Reshaping a nanobody against a bacterial HTH domain

The starting design was a 124-residue nanobody, modelled against a bacterial DNA-binding helix-turn-helix (HTH) domain-containing protein. All structures and binding outcomes here were computed, not measured.

Target sequence: MSKKKNIGRNHYQSISKKLFSENKINKEFEARLNLLTLEELISLKLENSAKLVNGKLFGFPIWKTSNLIFKDSLIKFALSATKSHKEAANLLGLTLQELKIFIRKYKVNEQLE

Starting nanobody: QVQLQESGGGLVQAGGSLRLSCAASGRTSSTKAMGWFRQAPGKEREFVAAIFSIADETYDADSVKGRFAISRDNAKNTVYLQMNSLKPEDTAVYYCAAATDYIFIVNYRFYPYWGQGTQVTVSS

Structure prediction before any mutation:
Amino acid sequence: MSKKKNIGRNHYQSISKKLFSENKINKEFEARLNLLTLEELISLKLENSAKLVNGKLFGFPIWKTSNLIFKDSLIKFALSATKSHKEAANLLGLTLQELKIFIRKYKVNEQLE
Amino acid sequence: QVQLQESGGGLVQAGGSLRLSCAASGRTSSTKAMGWFRQAPGKEREFVAAIFSIADETYDADSVKGRFAISRDNAKNTVYLQMNSLKPEDTAVYYCAAATDYIFIVNYRFYPYWGQGTQVTVSS
């Protein structure tokens, strides 16, 4: 058998398992989360974060930064939800080569450790 | 808990350069951004530069853009601030800081973890 490349195995941990192990969420939190749409959850988190800075919201590239955060999250989700990079690319609507470029750009493999 | 230790400060003539280092230890995997702030006597801490854990993206304050550069060595858990073309106005205590989220990184209240600071003095 020739050396098999790692197409069939993704090693990224489910975000829910990680957060449970860190005691950041519980079943009650997940139940409440299901009442929110994705945009409601994002908007609520942004509002709560704004309270931490006492309304000093400016001087920050939020448009670019939010895009980076969301795509990083999508890549990690796809890797945790599938068994291969090819399946993850299909889930995201990308070619395999595009996914490999984004994994490198976002340094997802370094964050797995 | 994340511990931060700055080094590399000192006295330098105007036009000179310094490189500050910030070594991070503890639960460093929980940090999402690291930044540099500075504080001159009688002033509030001022944002200088930040680097995100995502893609090593950086953001610099307008006052230092083109002169200072933040970078990271992930193998050493160390963040650097390369300061070039230094001016007397850059004289301040420089602080390294770490945040556990990405939003509003220019505001010092957003950062729960701080180093002790390192003095940079730029003489004319």

Numbering runs sequentially along each chain, without an antibody scheme. The binder sat on the target mainly through its CDR2 and CDR3 loops. In CDR2, I54 lay against the target's L68, I69, D72 and Y106, while D56 and E57 formed salt bridges with target K107 and K64. CDR3 spread its hydrophobic residues 103 to 106 over a patch including target V53, L57 and F60. Nearby, binder D101 paired with target K45, and binder R109 sat close to target K56.

1. Introduced into this binder, Y102→Q + F104→Y was predicted to be neutral for binding. In CDR3, Q102 still touched target I69, and Y104 kept the phenylalanine's contacts while adding a hydrogen bond to the backbone of target L46. Binder D101 lost its salt bridge, so gains and losses may have cancelled. Neither replacement was kept.

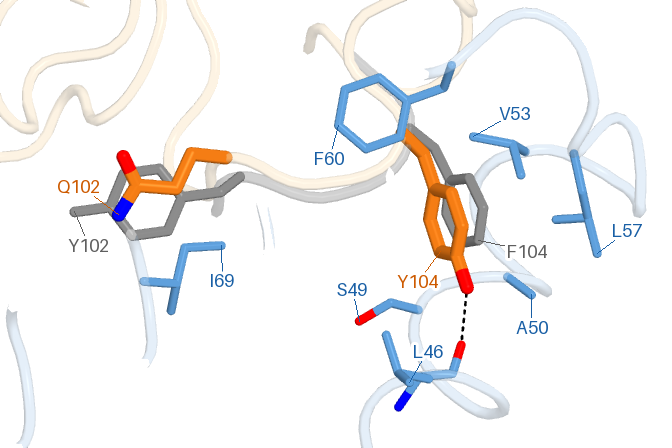
Y102→Q + F104→Y near target I69, L46 and V53, with old side chains gray, new ones orange and target residues blue. Dashes in these pictures mark polar contacts in a single prediction; the text counts only contacts that most of the models share.

2. Computationally, the variant carrying I103→L bound comparably to the best design so far. This CDR3 side chain stayed on target L46 and traded F60 for I62. One hydrophobic neighbor apparently served as well as another, and isoleucine stayed.

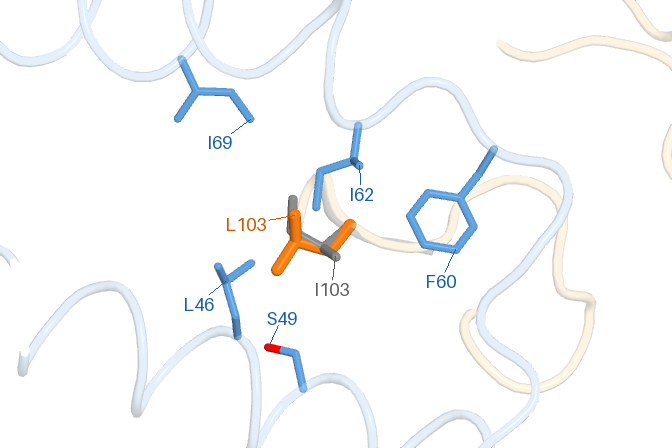
I103→L near target L46, F60 and I62.

3. E57→Y + R109→E was probably a better binder, by prediction. In CDR2, Y57 gave up the salt bridge to target K64 but lay against K64, T65 and L68. In CDR3, E109 turned a repulsion from target K56 into a salt bridge and hydrogen-bonded to target N54. Binder A55 also gained a backbone hydrogen bond with target Y106, though binder I54 lost touch with that residue. Either replacement could have helped, and both were carried forward.

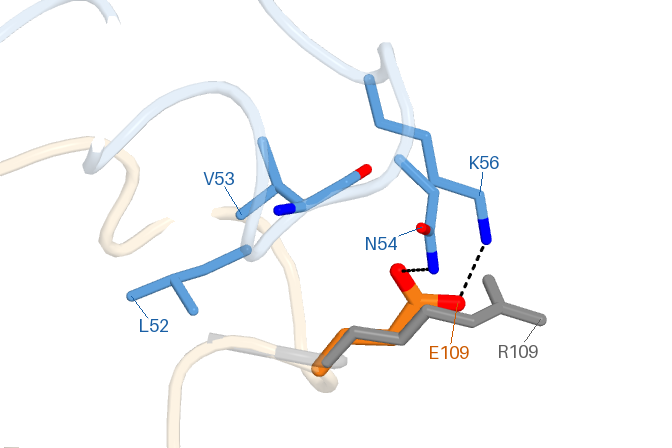
R109→E near target V53, N54 and K56.

4. Against the best design so far, D56→I + Y59→G likely lost on predicted binding. In CDR2, I56 left target K107 for L68, K105 and Y106. Glycine removed the tyrosine that had rested on target P61 and hydrogen-bonded to the backbone of target G59, and binder A55's backbone bond also disappeared. The new hydrophobic contacts seemingly could not compensate, and the pair was dropped.

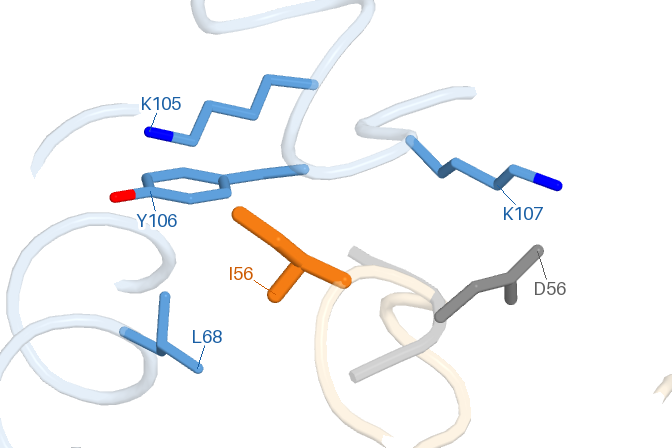
D56→I near target L68, Y106 and K107.

5. The T100→G form was predicted to grip the target more tightly, and became the best design so far. Neither residue at this CDR3 position made steady contact, although binder I54 regained target Y106. Glycine may have let the loop settle more comfortably, but the contacts did little to explain the gain.

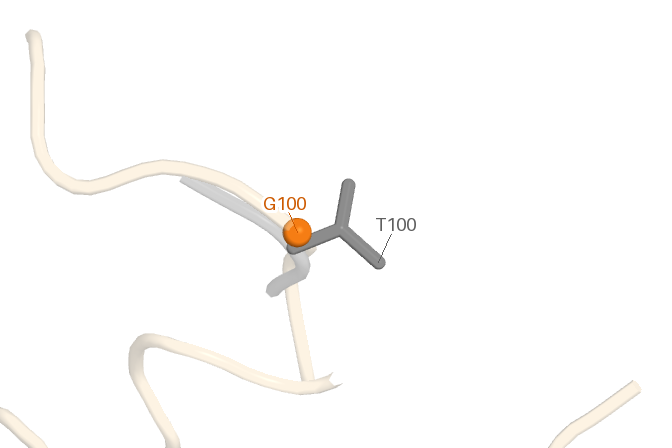
T100→G, with no target residue close enough to be drawn.

6. Introducing A55→F was a predicted setback for binding. The ring reached target L68 and Y106, but this CDR2 position lost its backbone hydrogen bond with Y106, and neighboring I54 lost contact there too. The bulk probably disturbed a close fit, so alanine stayed.

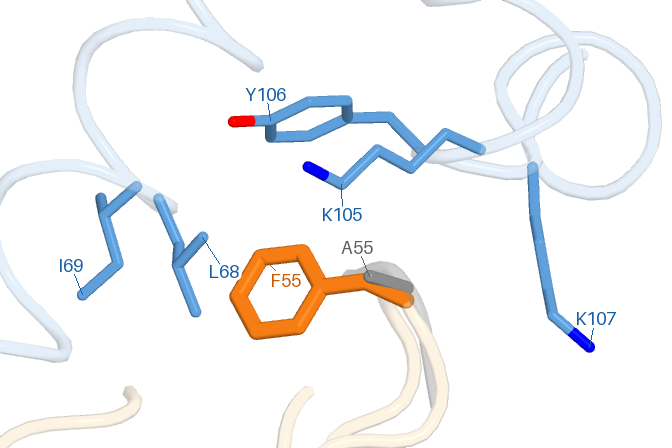
A55→F near target L68 and Y106.

7. In the calculations, the variant with Y102→G + N107→D bound less favorably than the best design so far. G102 only grazed target T65 and I69, where tyrosine had leaned on I69. D107 kept target V53 and reached F60, but lost the hydrogen bond to the backbone of target K56, which aspartate cannot normally donate. Binder D101's salt bridge also went. Either replacement could have been responsible, and both were discarded.

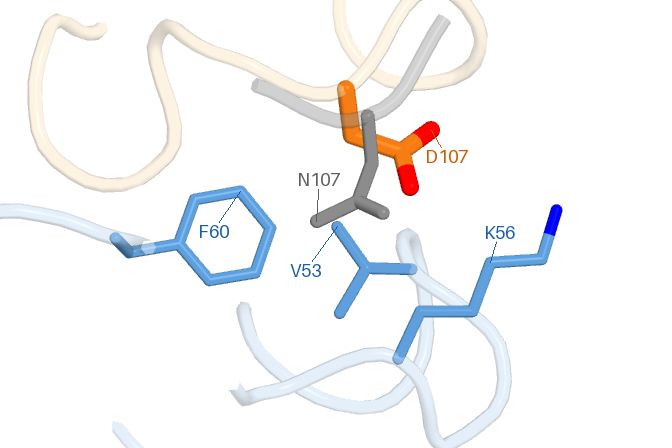
N107→D near target V53, K56 and F60.

8. R27→Y + Y57→D came out as a probably weaker binder in the model, and was set aside. Position 27, in CDR1, had no steady contact before or after. D57 kept target L68 but lost T65, and binder A55 came away from target Y106. Losing the broad ring at 57 seemed the likelier cause, though it was not tested alone here.

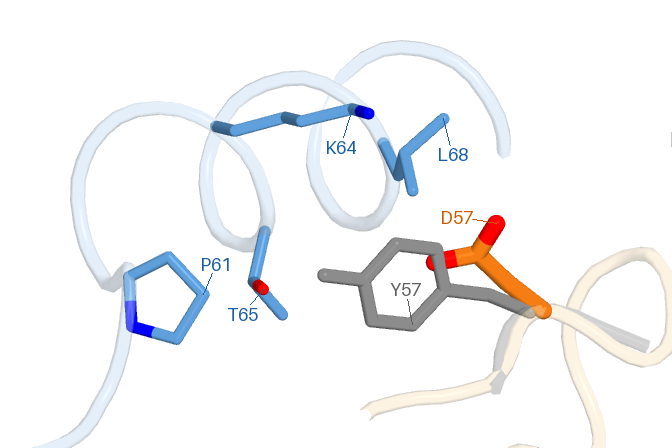
Y57→D near target K64, T65 and L68.

9. Compared with the best design so far, E109→D + F110→P likely won on computed binding. The shorter D109 preserved the salt bridge with target K56 and lay against L52 and V53. P110 kept target V53 and added L52, while binder S53 reached target Q111. Compact side chains may have seated this end of CDR3 closer to the helix. Both were carried forward, their separate contributions unknown.

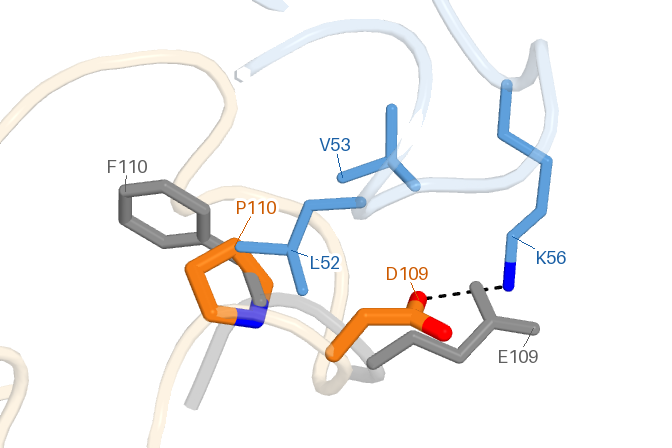
E109→D + F110→P near target L52, V53 and K56.

10. The Y57→I form was expected to hold the target far less tightly, and was rejected. Isoleucine retained target L68 but no longer reached K64 or T65, and binder S53 and P110 lost contacts elsewhere. This lone replacement suggested that hydrophobicity was not enough at 57, and that the ring's reach mattered.

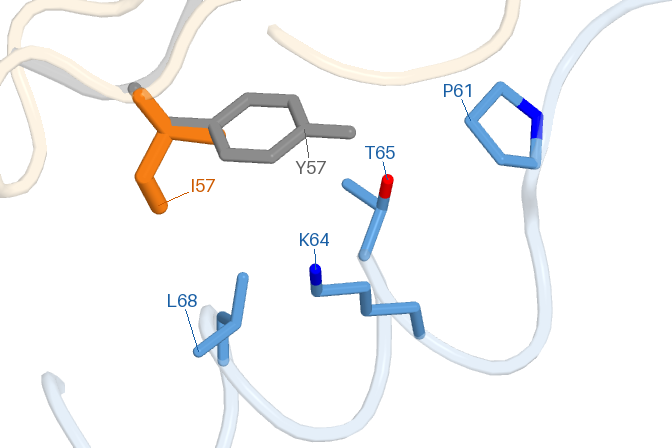
Y57→I near target K64, T65 and L68.

11. Placed in this binder, F104→L + P110→W was a setback for predicted binding. Leucine kept much of the phenylalanine's site but lost target A50 and I62. Tryptophan kept target L52 and exchanged V53 for S49. An underfilled site at 104, excess bulk at 110, or both could explain the result. Neither was kept.

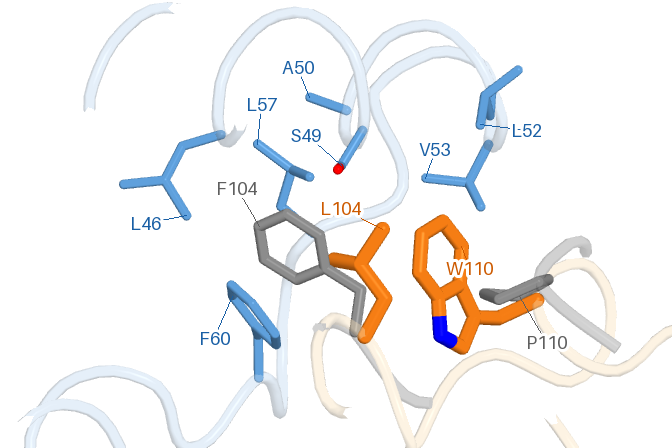
F104→L + P110→W near target A50, L52, V53 and L57.

12. Computationally, F52→I + Y59→F bound about as well as the best design so far, which stayed in place. In CDR2, I52 lost the contacts with target F60 and T65. F59, lacking a hydroxyl, gave up the hydrogen bond to target G59 but rested on F60 and P61. Its ring may have made up for the one removed at 52.

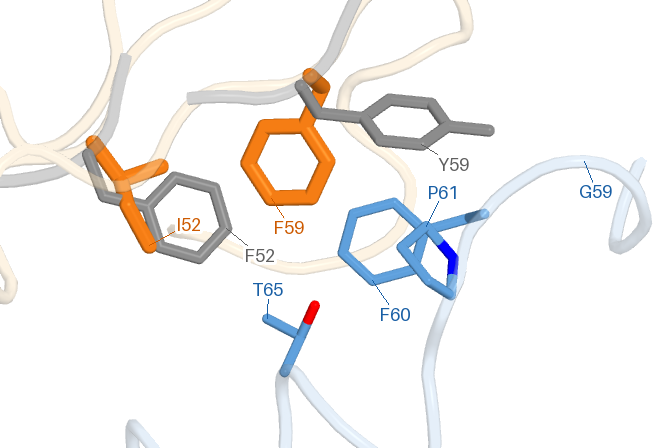
F52→I + Y59→F near target F60, P61 and T65.

13. S29→N + F104→I was modelled as a much weaker binder and was dropped. In CDR1, N29 still touched target E113 but lost serine's hydrogen bond to it. I104 kept only target V53, abandoning S49, A50, L57, F60 and I62. The emptied site was the likelier cause, perhaps because isoleucine, branching close to the backbone, could not reach as deep as a ring.

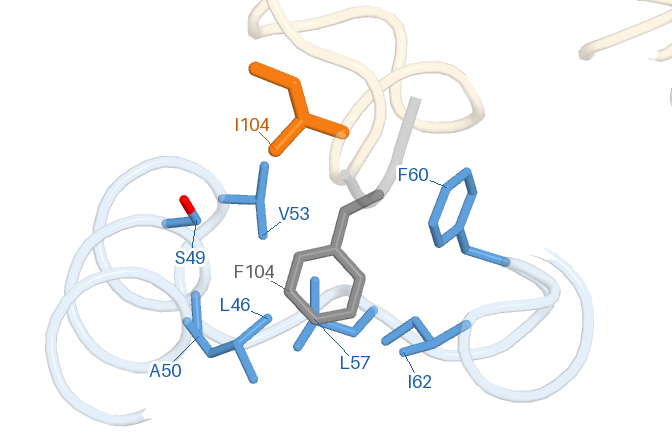
F104→I near target A50, V53, L57 and F60.

14. Against the best design so far, I54→N lost by a wide margin on predicted binding. Binder N54 hydrogen-bonded to target D72 but gave up L68, I69 and Y106, and binder A55 lost its backbone bond. A polar bond was apparently a poor exchange for covering this largely hydrophobic surface, so isoleucine stayed.

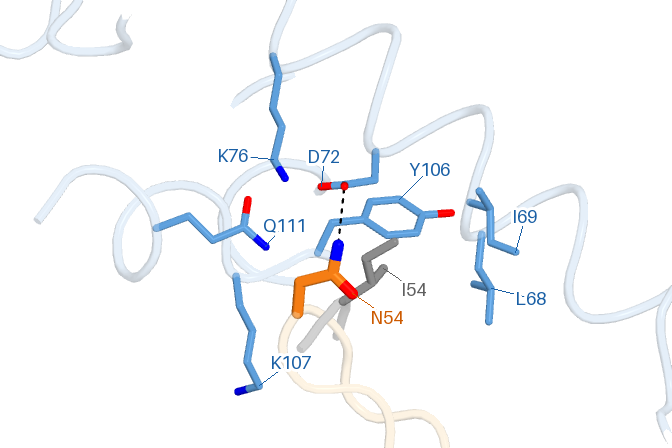
I54→N near target L68, I69, D72 and Y106.

15. The S53→T form was predicted to grip the target about as tightly as the best design so far. Both side chains at this CDR2 position touched target Q111, and the extra methyl group found no new partner. Serine was retained.

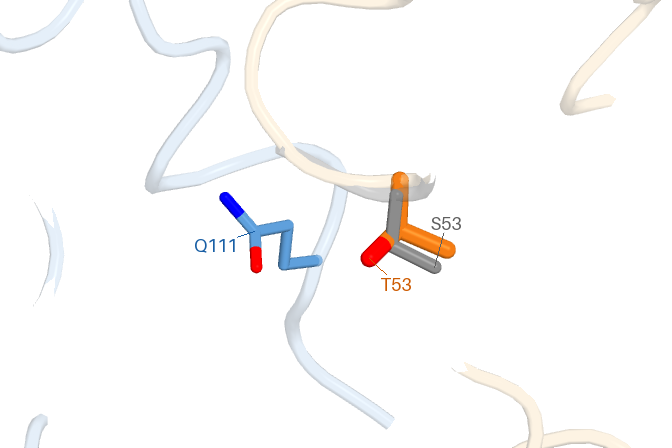
S53→T beside target Q111.

16. Introduced together, F52→I + D109→Y set predicted binding back and were not kept. I52 again made no steady contact. Y109 touched target V53 and K56 and hydrogen-bonded to target N54, but could not form the K56 salt bridge. Since F52→I had been tolerated in variant 12, the lost charge was the stronger suspect, although F59 may have compensated there.

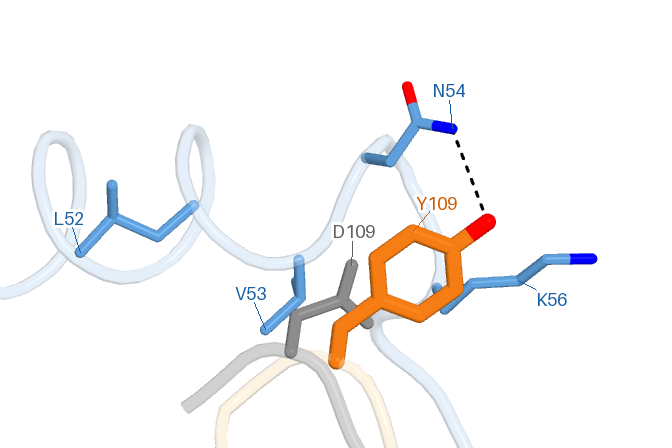
D109→Y near target V53, N54 and K56.

17. By computation, the variant carrying P110→Y bound less well than the best design so far. Tyrosine kept target V53 but lost L52, while binder D109 lost its salt bridge and binder F104 lost target F60. Proline, which stayed, may have been holding this stretch of CDR3 in shape.

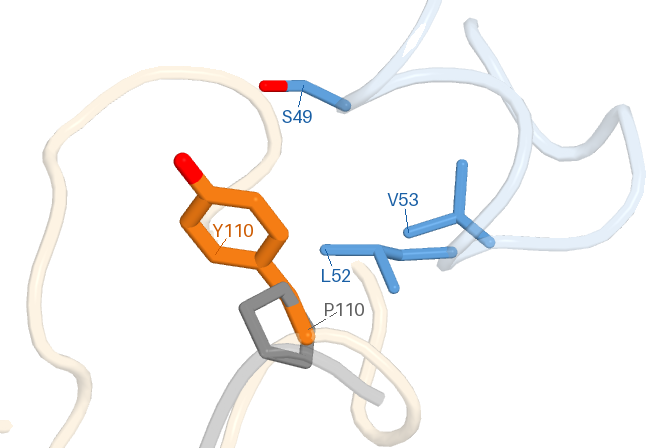
P110→Y near target L52 and V53.

18. R27→K + Y102→A was probably a far weaker binder, according to the model, and was discarded. R27 had only brushed target E22, and K27 made no steady contact. A102 lost target I69, and binder D101's salt bridge vanished. That bridge had also gone in variant 1 without a net penalty, when glutamine still reached I69, so the truncation at 102 plausibly mattered most.

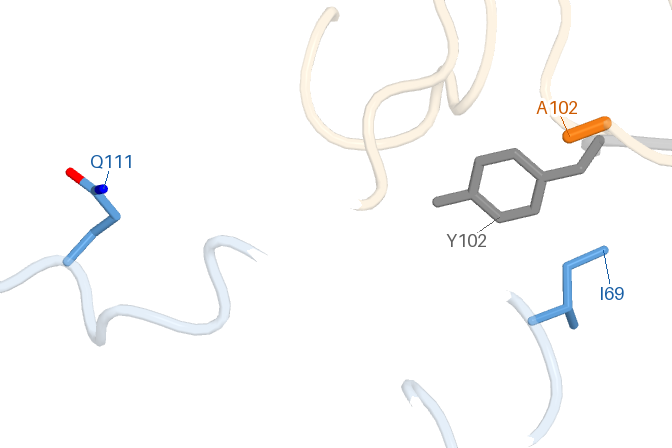
Y102→A near target I69 and Q111.

19. Set against the best design so far, Y57→I + V106→I lost heavily on predicted binding and was rejected. I57 again kept only target L68, while I106 in CDR3 held target F60 but lost G59. Binder Y59's hydrogen bond shifted from target G59 to T65. Y57→I alone had produced a similarly large loss, so little could be concluded about V106→I.

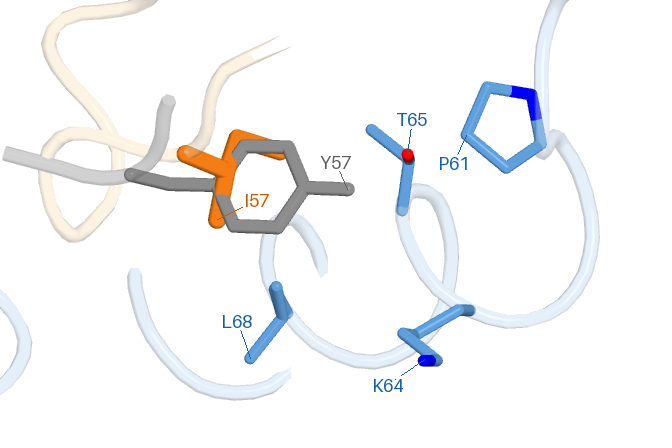
Y57→I near target P61, K64, T65 and L68.

The best design overall was variant 9, which differed from the start by E57→Y + T100→G + R109→D + F110→P. It was predicted to bind far better than the starting design, with a confidently modelled interface.

Final nanobody: QVQLQESGGGLVQAGGSLRLSCAASGRTSSTKAMGWFRQAPGKEREFVAAIFSIADYTYDADSVKGRFAISRDNAKNTVYLQMNSLKPEDTAVYYCAAAGDYIFIVNYDPYPYWGQGTQVTVSS

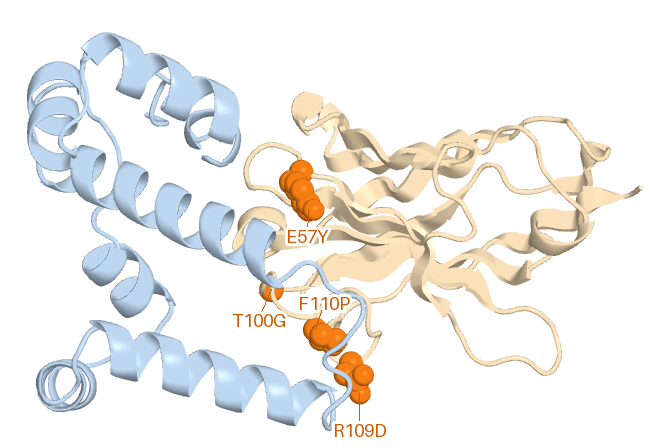
The final complex, with the target pale blue, the binder pale orange and side chains that differ from the start as orange spheres.

For this target, the predictions favored close hydrophobic coverage from both loops. In CDR2, that meant isoleucine at 54 over target L68, I69 and Y106, a small residue at 55 preserving the backbone bond to Y106, and tyrosine at 57 spanning target K64, T65 and L68. In CDR3, they favored an aromatic ring at 104 against target A50, V53 and L57, and a side chain at 102 long enough to reach target I69, though both lessons came from paired replacements. They also favored glycine at 100, an acid at 109 facing target K56, and proline at 110 against target L52 and V53.

Conservative replacements at binder positions 53 and 103 made little predicted difference. The changes to avoid were asparagine at 54, bulk at 55, smaller side chains at 57 and, with that design's D109 alongside, a large ring at 110. Less certainly, the predictions also argued against stripping the side chain from 59 or 102, putting an aliphatic residue at 104, and giving up the negative charge at 109.